The target is a bacterial ABM domain-containing protein.

Target sequence: MTIHLRLRVAAARRDEFLAFLRDAVPFYERPGGIRVRLLRDERDPETYIEVIEYASRDAYERDQQRVEHDLEMRARLQRWRALLEGPPVVEVYAEDERSVQPVVEGKS

Starting antibody Fv, with each chain numbered sequentially: VH: QVQLKESGPGLVQPSQTLSLTCTVSGFSLTRSDVNWVRQATGRGLEWMGGVYSSGKGDYNSALKSRLTITRDTSKSQVFLKMHSLQSEDTATYYCARIPRYEYFFELPFDAWGQGTTVTVSS VL: DIQMTQSPASLSASLGETVTIECRASEDIYQALAWYQQKPGKSPQLLIYNANDLFTGVPSRFSGSGSGTQYSLKINSLQSEDVASYFCQHDLLLPLTFGGGTKLELK

This is the structural model for those sequences.
Amino acid sequence: MTIHLRLRVAAARRDEFLAFLRDAVPFYERPGGIRVRLLRDERDPETYIEVIEYASRDAYERDQQRVEHDLEMRARLQRWRALLEGPPVVEVYAEDERSVQPVVEGKS
Amino acid sequence: QVQLKESGPGLVQPSQTLSLTCTVSGFSLTRSDVNWVRQATGRGLEWMGGVYSSGKGDYNSALKSRLTITRDTSKSQVFLKMHSLQSEDTATYYCARIPRYEYFFELPFDAWGQGTTVTVSS
Amino acid sequence: DIQMTQSPASLSASLGETVTIECRASEDIYQALAWYQQKPGKSPQLLIYNANDLFTGVPSRFSGSGSGTQYSLKINSLQSEDVASYFCQHDLLLPLTFGGGTKLELK
Repeated sequence: MTIHLRLRVAAARRDEFLAFLRDAVPFYERPGGIRVRLLRDERDPETYIEVIEYASRDAYERDQQRVEHDLEMRARLQRWRALLEGPPVVEVYAEDERSVQPVVEGKS
Repeated sequence: QVQLKESGPGLVQPSQTLSLTCTVSGFSLTRSDVNWVRQATGRGLEWMGGVYSSGKGDYNSALKSRLTITRDTSKSQVFLKMHSLQSEDTATYYCARIPRYEYFFELPFDAWGQGTTVTVSS
Repeated sequence: DIQMTQSPASLSASLGETVTIECRASEDIYQALAWYQQKPGKSPQLLIYNANDLFTGVPSRFSGSGSGTQYSLKINSLQSEDVASYFCQHDLLLPLTFGGGTKLELK
């Protein structure tokens, strides 16, 4: 299960935003089954995507408990929101179970 | 457009149970949290509790022992049931929405019902 | 629980004046603060979220500021339609709590 958080950060705040994430990402990943990456749009340097990968739906549901009730998580999310230009766009993806690999010619 | 409307009895006797309904339109209960907030005359606003877009609920600990909030997503309705009413429960009761933009982003209450006044008379 | 304290409880001002309403949290709320306007006989309406972000459709004469435990709402160039009660609210943790309100009247 993968979440994209598409967001904007003003250029003047870029260093503060990156420093925030370097401190926050270890906290986000601490429970296990959570991996966070940051992508930056090469053509629009104020646009980013935070990619959050959950190993299972259980990992996602446990993290939602932190998001909803944990003081340190909510404080970090408030600081995160304060660094953004407007609200983030949230997109949720699951891996497609069908392979996109080329058809292998073989004898059956 | 986004709308919420409270309905229920205006007058209730002490020790009875209050039942209120919030009927919503213009949004799905599976994509927003709906909460109840009350306002007594001459007193501030008090958050009572709510139901998340997931269907899970949370309550103000002061009211939790006598308060139940449930929903019916197919009818676009949220329900408040509160037992053992007393005179200090006289208030205007609002339902209000917290929009949830796909798991991680919330606004505060961006839409409120018109409110319904409940009087608990002895 | 986080307690919210508003001041003043009431104030009177003239059209065109700038007014400021204060809100103090009992502990750091990390700018998880909203402001609501409640006109007489009406339900509250959201003005400001995240301490300083204007909600859609709210006039730019409203602004919010603050951090830590101290926050304020400013109304520039007061209009007659701004006669209302104003409430702050934190949304950091449950329970959500509101300030006691500020009643704004015209002189």

Every structure and every effect on binding here is a model's prediction, and nothing has been measured.

## Light-chain L93I

Light-chain L93, in CDR-L3, rests against target L71. It would seem from the prediction that L93I leaves affinity higher. The isoleucine keeps L71 and also reaches target H69 and D70, so its branched shape probably suits this patch. Heavy-chain Y103 also takes over target L5 and I52 from heavy-chain F104, so the gain may not be wholly local. This variant becomes the parent sequence.

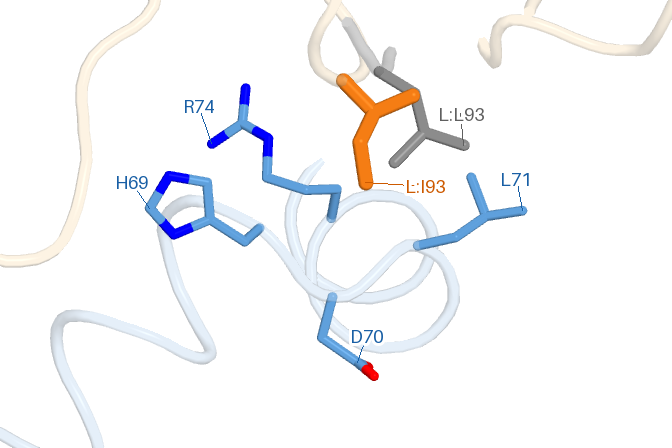
Light-chain L93I beside target H69, D70, L71 and R74, with the old side chain gray, the new one orange and target residues blue. These views use one predicted model apiece and draw its polar contacts as dashes; the discussion ignores those that don't recur across predictions.

## Light-chain Y30E

Light-chain Y30, in CDR-L1, lies across the helical target residues A75, Q78 and R79. For the Y30E variant, predicted affinity declines steeply. The model cannot place this variant reliably, but a glutamate likely cannot replace the broad surface of the ring. The tyrosine stays.

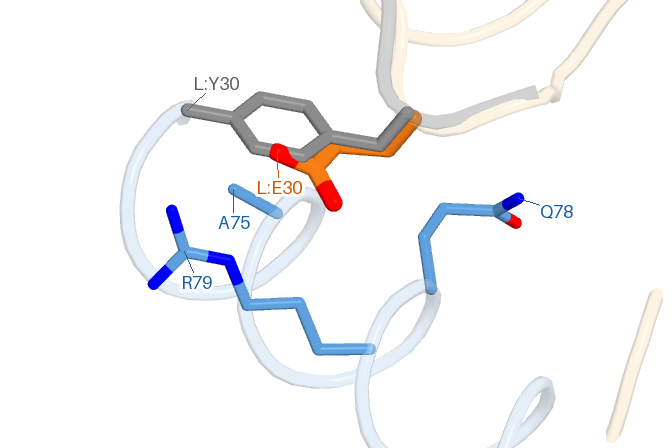
Light-chain Y30E laid onto the parent's pose, with target A75, Q78 and R79.

## Light-chain L92Y

Light-chain L92, in CDR-L3, sits against target L71 and R74, and its backbone hydrogen-bonds to R74. On this prediction, L92Y would make binding much weaker. No dependable pose emerges, though a rigid ring tipped with a hydroxyl may be too much for a site that fits leucine. The parent sequence is kept.

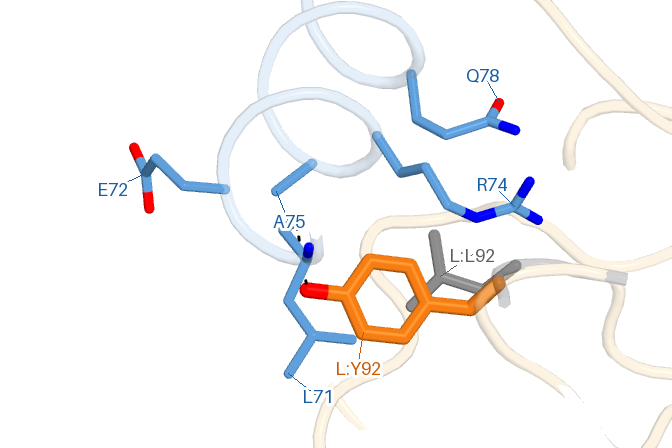
Light-chain L92Y with target L71, R74, A75 and Q78.

## Light-chain N50L

Light-chain N50, in CDR-L2, only grazes target Q78 and R81. Here is what N50L does in the model: it lowers affinity sharply. The pose is uncertain, and such slight contacts hardly explain so large a loss. Possibly these polar neighbors disfavor a side chain that cannot hydrogen-bond. The substitution is dropped.

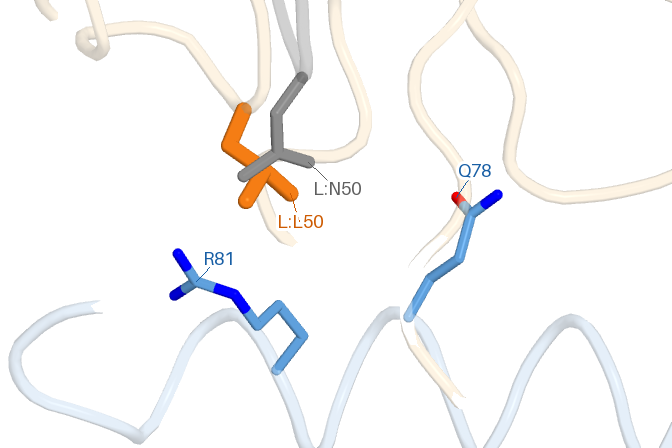
Light-chain N50L with target Q78 and R81.

## Heavy-chain E102V

Heavy-chain E102, in CDR-H3, hydrogen-bonds to target Y60 and leans on target V92. The E102V variant is predicted to bind far less tightly than the parent sequence. Valine touches target V90 instead and cannot make the hydrogen bond. Neighboring contacts rearrange, and heavy-chain E106 loses its salt bridge to target R81. The glutamate, which is retained, may help hold the whole loop in register.

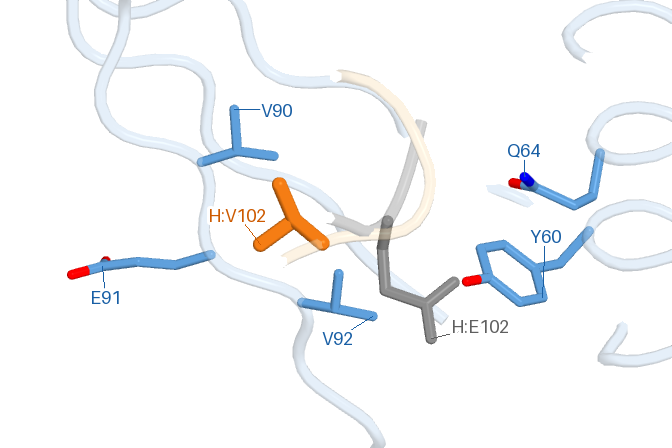
Heavy-chain E102V with target Y60, Q64, V90 and V92.

## Light-chain I93F

Light-chain I93 nestles against target H69, D70 and L71. It would seem that I93F leaves predicted affinity much lower. Without a trustworthy pose the reason is a guess, but the ring may be too bulky for this spot. Isoleucine stays.

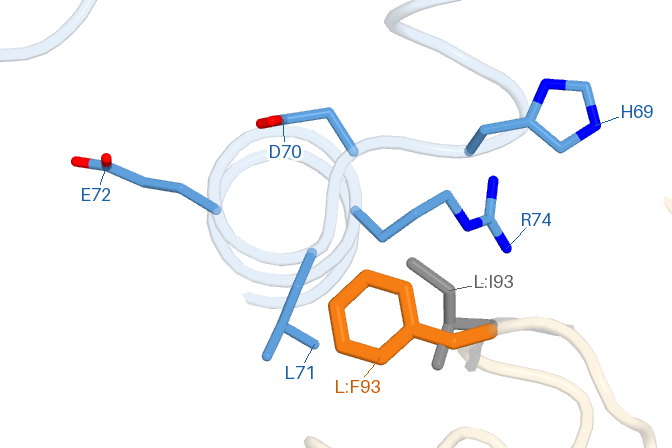
Light-chain I93F laid onto the parent's pose, with target H69, D70, L71 and R74.

## Light-chain I93N

I93N puts a polar amide at the same light-chain position, facing target H69, D70 and L71. For this variant, computed affinity declines steeply, and again the pose is unresolved. Asparagine is close to isoleucine in size, so the position appears to need aliphatic character as well as modest bulk. The parent sequence stands.

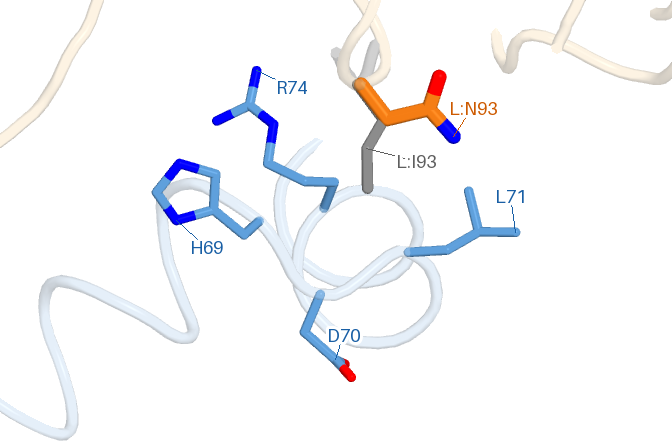
Light-chain I93N laid onto the parent's pose, with target H69, D70, L71 and R74.

## Light-chain L94Y

Light-chain L94, in CDR-L3, just brushes target H69. On this prediction, L94Y would make binding stronger. The contacts do not explain why: the tyrosine has no consistent partner on the target, and heavy-chain D58 loses its hydrogen bond to H69. An effect on the antibody's own loop packing is conceivable. L94Y joins L93I in the parent sequence.

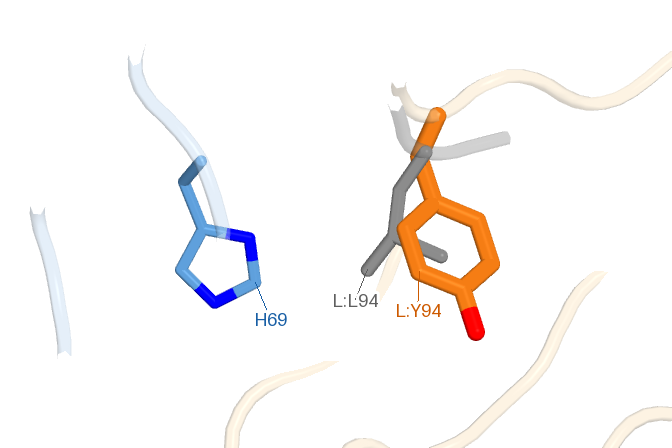
Light-chain L94Y near target H69.

## Heavy-chain S54G

Heavy-chain S54, in CDR-H2, makes only glancing contact with target Q65. In the model, S54G keeps affinity essentially unchanged. Glycine makes no lasting contact, while heavy-chain R100 comes to rest against target E68. The serine side chain apparently contributes little, and the substitution is not carried forward.

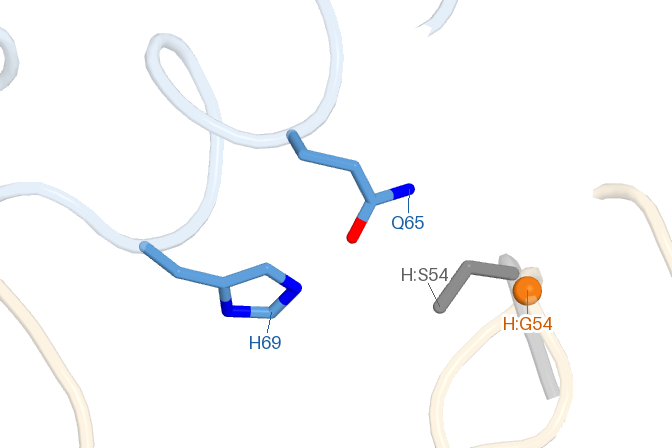
Heavy-chain S54G near target Q65 and H69.

## Light-chain L92F

L92F replaces the light-chain leucine that meets target L71 and R74 with a purely hydrocarbon ring. This variant is expected to bind less tightly than the parent sequence. The phenylalanine keeps those partners and the backbone hydrogen bond, and adds target A75 and Q78, but light-chain I93 loses target D70. The ring may crowd its neighbor, with tyrosine's hydroxyl perhaps adding a further penalty in L92Y. More contact need not mean a better fit, and leucine is kept.

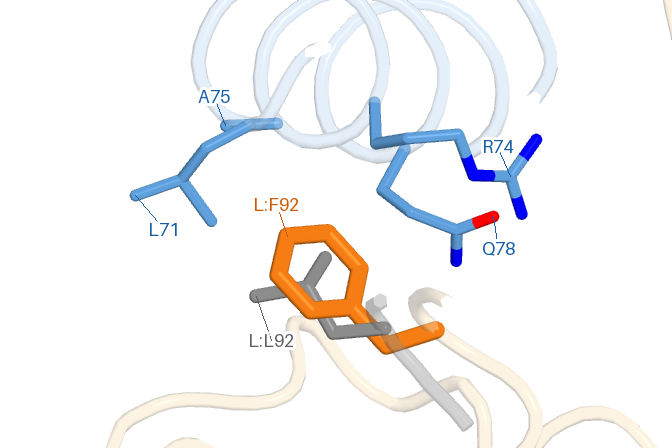
Light-chain L92F with target L71, R74, A75 and Q78.

## Light-chain N50R

N50R puts a long, positive side chain where light-chain N50 skims target Q78 and R81. It would seem that this leaves predicted affinity about where it was. The arginine lies against R81, bringing like charges together, so added contact and repulsion may roughly cancel. Unlike leucine, it also keeps the position polar. The parent sequence is unchanged.

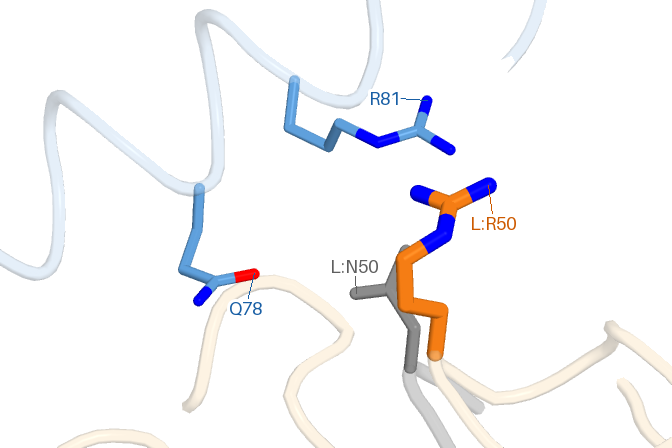
Light-chain N50R with target Q78 and R81.

## Heavy-chain F104I

Heavy-chain F104, in CDR-H3, now sits among target W80, R81 and P88. For the F104I variant, modelled affinity declines. Isoleucine gives up these partners and touches target V90 instead. A flat ring probably suits tryptophan, arginine and proline better than a short, branched side chain does. Phenylalanine remains.

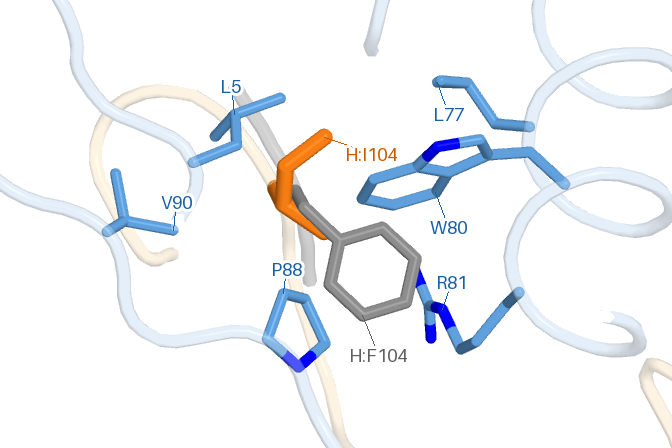
Heavy-chain F104I with target W80, R81, P88 and V90.

## Light-chain N50S

N50S shortens the light-chain asparagine at the fringe of target Q78 and R81. On this prediction, it would make binding weaker. Serine has no persistent contact with the target. Taken with leucine and arginine, this suggests the position needs a side chain that is both polar and long enough to reach. Asparagine stays.

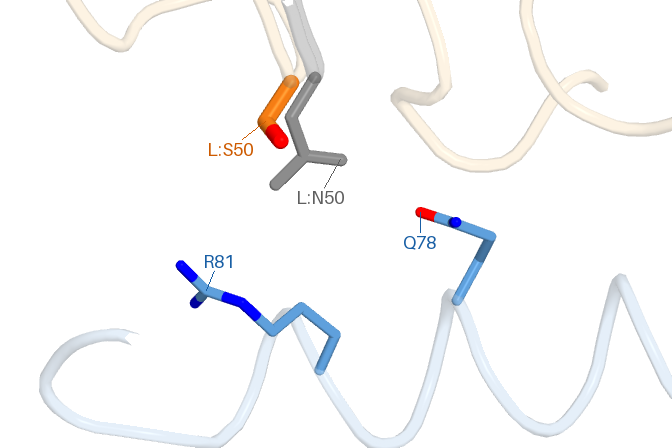
Light-chain N50S near target Q78 and R81.

## Heavy-chain F105I

Heavy-chain F105, in CDR-H3, presses against target E68 and R74. What F105I does here is lower the predicted affinity. Isoleucine loses E68 and scarcely reaches R74. The ring likely spans the gap between these long side chains, and an aromatic face is a good partner for arginine. The substitution is set aside.

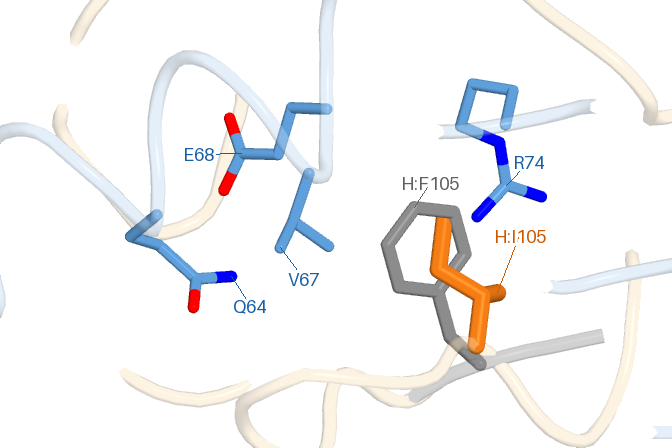
Heavy-chain F105I with target V67, E68 and R74.

## Heavy-chain S54R

S54R places a long, charged side chain where heavy-chain S54 grazes target Q65. This variant is predicted to bind more tightly than the parent sequence. The arginine forms salt bridges with target E61 and E68 and lies along target Q64. It appears to reach an acidic helical surface that neither serine nor glycine could use. S54R is carried forward with both light-chain substitutions.

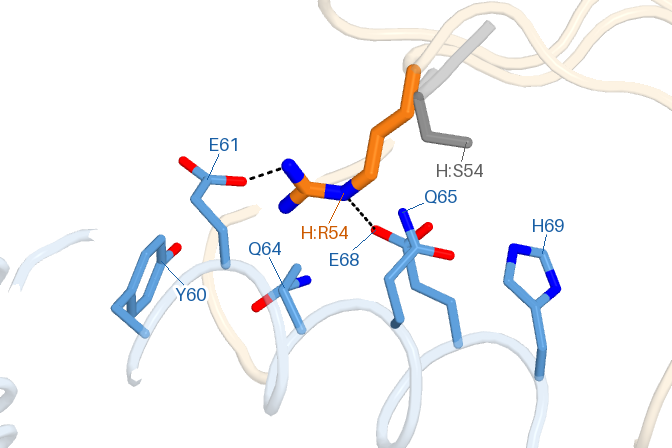
Heavy-chain S54R with target E61, Q64, Q65 and E68.

## Heavy-chain F104Y

F104Y adds a hydroxyl to the heavy-chain ring seated among target W80, R81 and P88. It would seem from the model that affinity stays about where it was. Tyrosine keeps the same partners, although heavy-chain F105 slips off target V67. Set beside F104I, this suggests that the ring matters and the hydroxyl is merely tolerated. The parent sequence keeps phenylalanine.

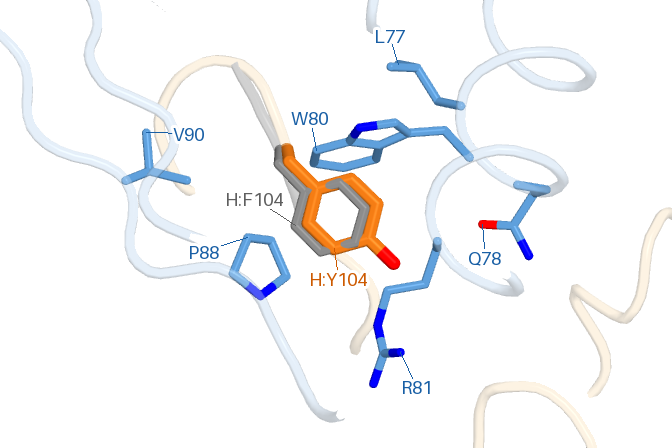
Heavy-chain F104Y with target W80, R81 and P88.

## Heavy-chain K56N

Heavy-chain K56, in CDR-H2, has no regular contact with the target. For the K56N variant, predicted affinity declines. The asparagine hydrogen-bonds to target E68, and heavy-chain D58 regains its bond to target H69. However, heavy-chain Y52 loses H69, and heavy-chain F105 loses target V67 and R74. The lost packing, and perhaps the lost positive charge near an acidic surface, may outweigh the new bonds. Lysine is retained.

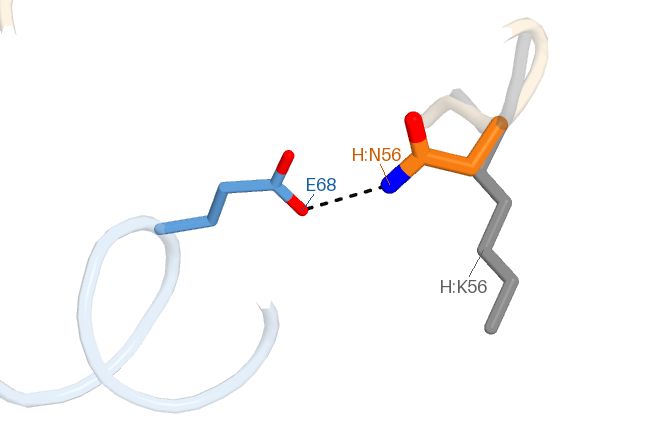
Heavy-chain K56N with target E68, the parent laid onto the variant's pose.

## Light-chain Y30E in the updated parent sequence

Light-chain Y30 still covers target A75, Q78 and R79, and its backbone hydrogen-bonds to Q78. On this prediction, Y30E would again make binding much weaker. This time there is a pose, in which glutamate keeps those contacts and adds a salt bridge to R79. Elsewhere, heavy-chain F104 loses target P88, heavy-chain F105 loses target V67 and E68, and heavy-chain R100 comes near the like charge of target R74. The salt bridge apparently cannot make up for the missing ring and these shifts, so tyrosine stays.

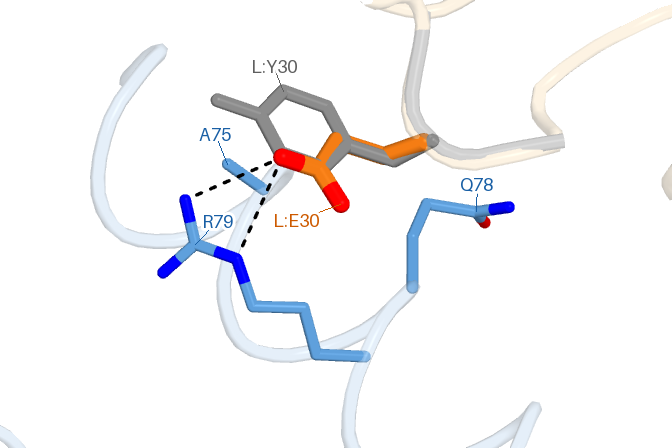
Light-chain Y30E with target A75, Q78 and R79.

## The resulting design

The best design carries light-chain L93I and L94Y and heavy-chain S54R. It is predicted to bind far better than the starting antibody, and its interface is modelled with confidence.

Final sequence: VH: QVQLKESGPGLVQPSQTLSLTCTVSGFSLTRSDVNWVRQATGRGLEWMGGVYSRGKGDYNSALKSRLTITRDTSKSQVFLKMHSLQSEDTATYYCARIPRYEYFFELPFDAWGQGTTVTVSS VL: DIQMTQSPASLSASLGETVTIECRASEDIYQALAWYQQKPGKSPQLLIYNANDLFTGVPSRFSGSGSGTQYSLKINSLQSEDVASYFCQHDLIYPLTFGGGTKLELK

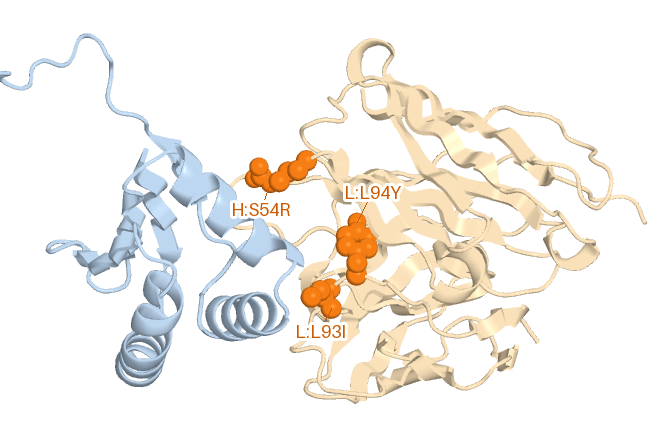
The whole final complex, with the target pale blue, the antibody pale orange and side chains that differ from the start as orange spheres.

## What this target wants

In heavy-chain CDR-H3, the predictions favor aromatic rings: phenylalanine or tyrosine at 104, against target W80, R81 and P88, and phenylalanine at 105, against target V67, E68 and R74. They also favor heavy-chain E102, which hydrogen-bonds to target Y60. Heavy-chain Y103 covers target I3, L5, I52 and V67, and heavy-chain E106 pairs with target R81, though neither was varied. In CDR-H2, arginine is preferred at 54, reaching target E61 and E68, and lysine does better than asparagine at 56.

On the light chain, the predictions favor tyrosine at 30, over target A75, Q78 and R79, and aliphatic side chains around target L71, with leucine at 92 and isoleucine at 93. Light-chain position 50 suits a polar residue with enough reach, such as the asparagine that hydrogen-bonds to target Q78 in the final model. Tyrosine is favored at light-chain 94, for reasons the contacts leave open.

The predictions argue against rings at light-chain 92 or 93, asparagine at light-chain 93, leucine or serine at light-chain 50, and branched aliphatic residues at heavy-chain 102, 104 or 105. New polar contacts look worthwhile where they add to the existing packing, as with heavy-chain S54R, and costly where aromatic contact is given up, as with heavy-chain K56N and light-chain Y30E.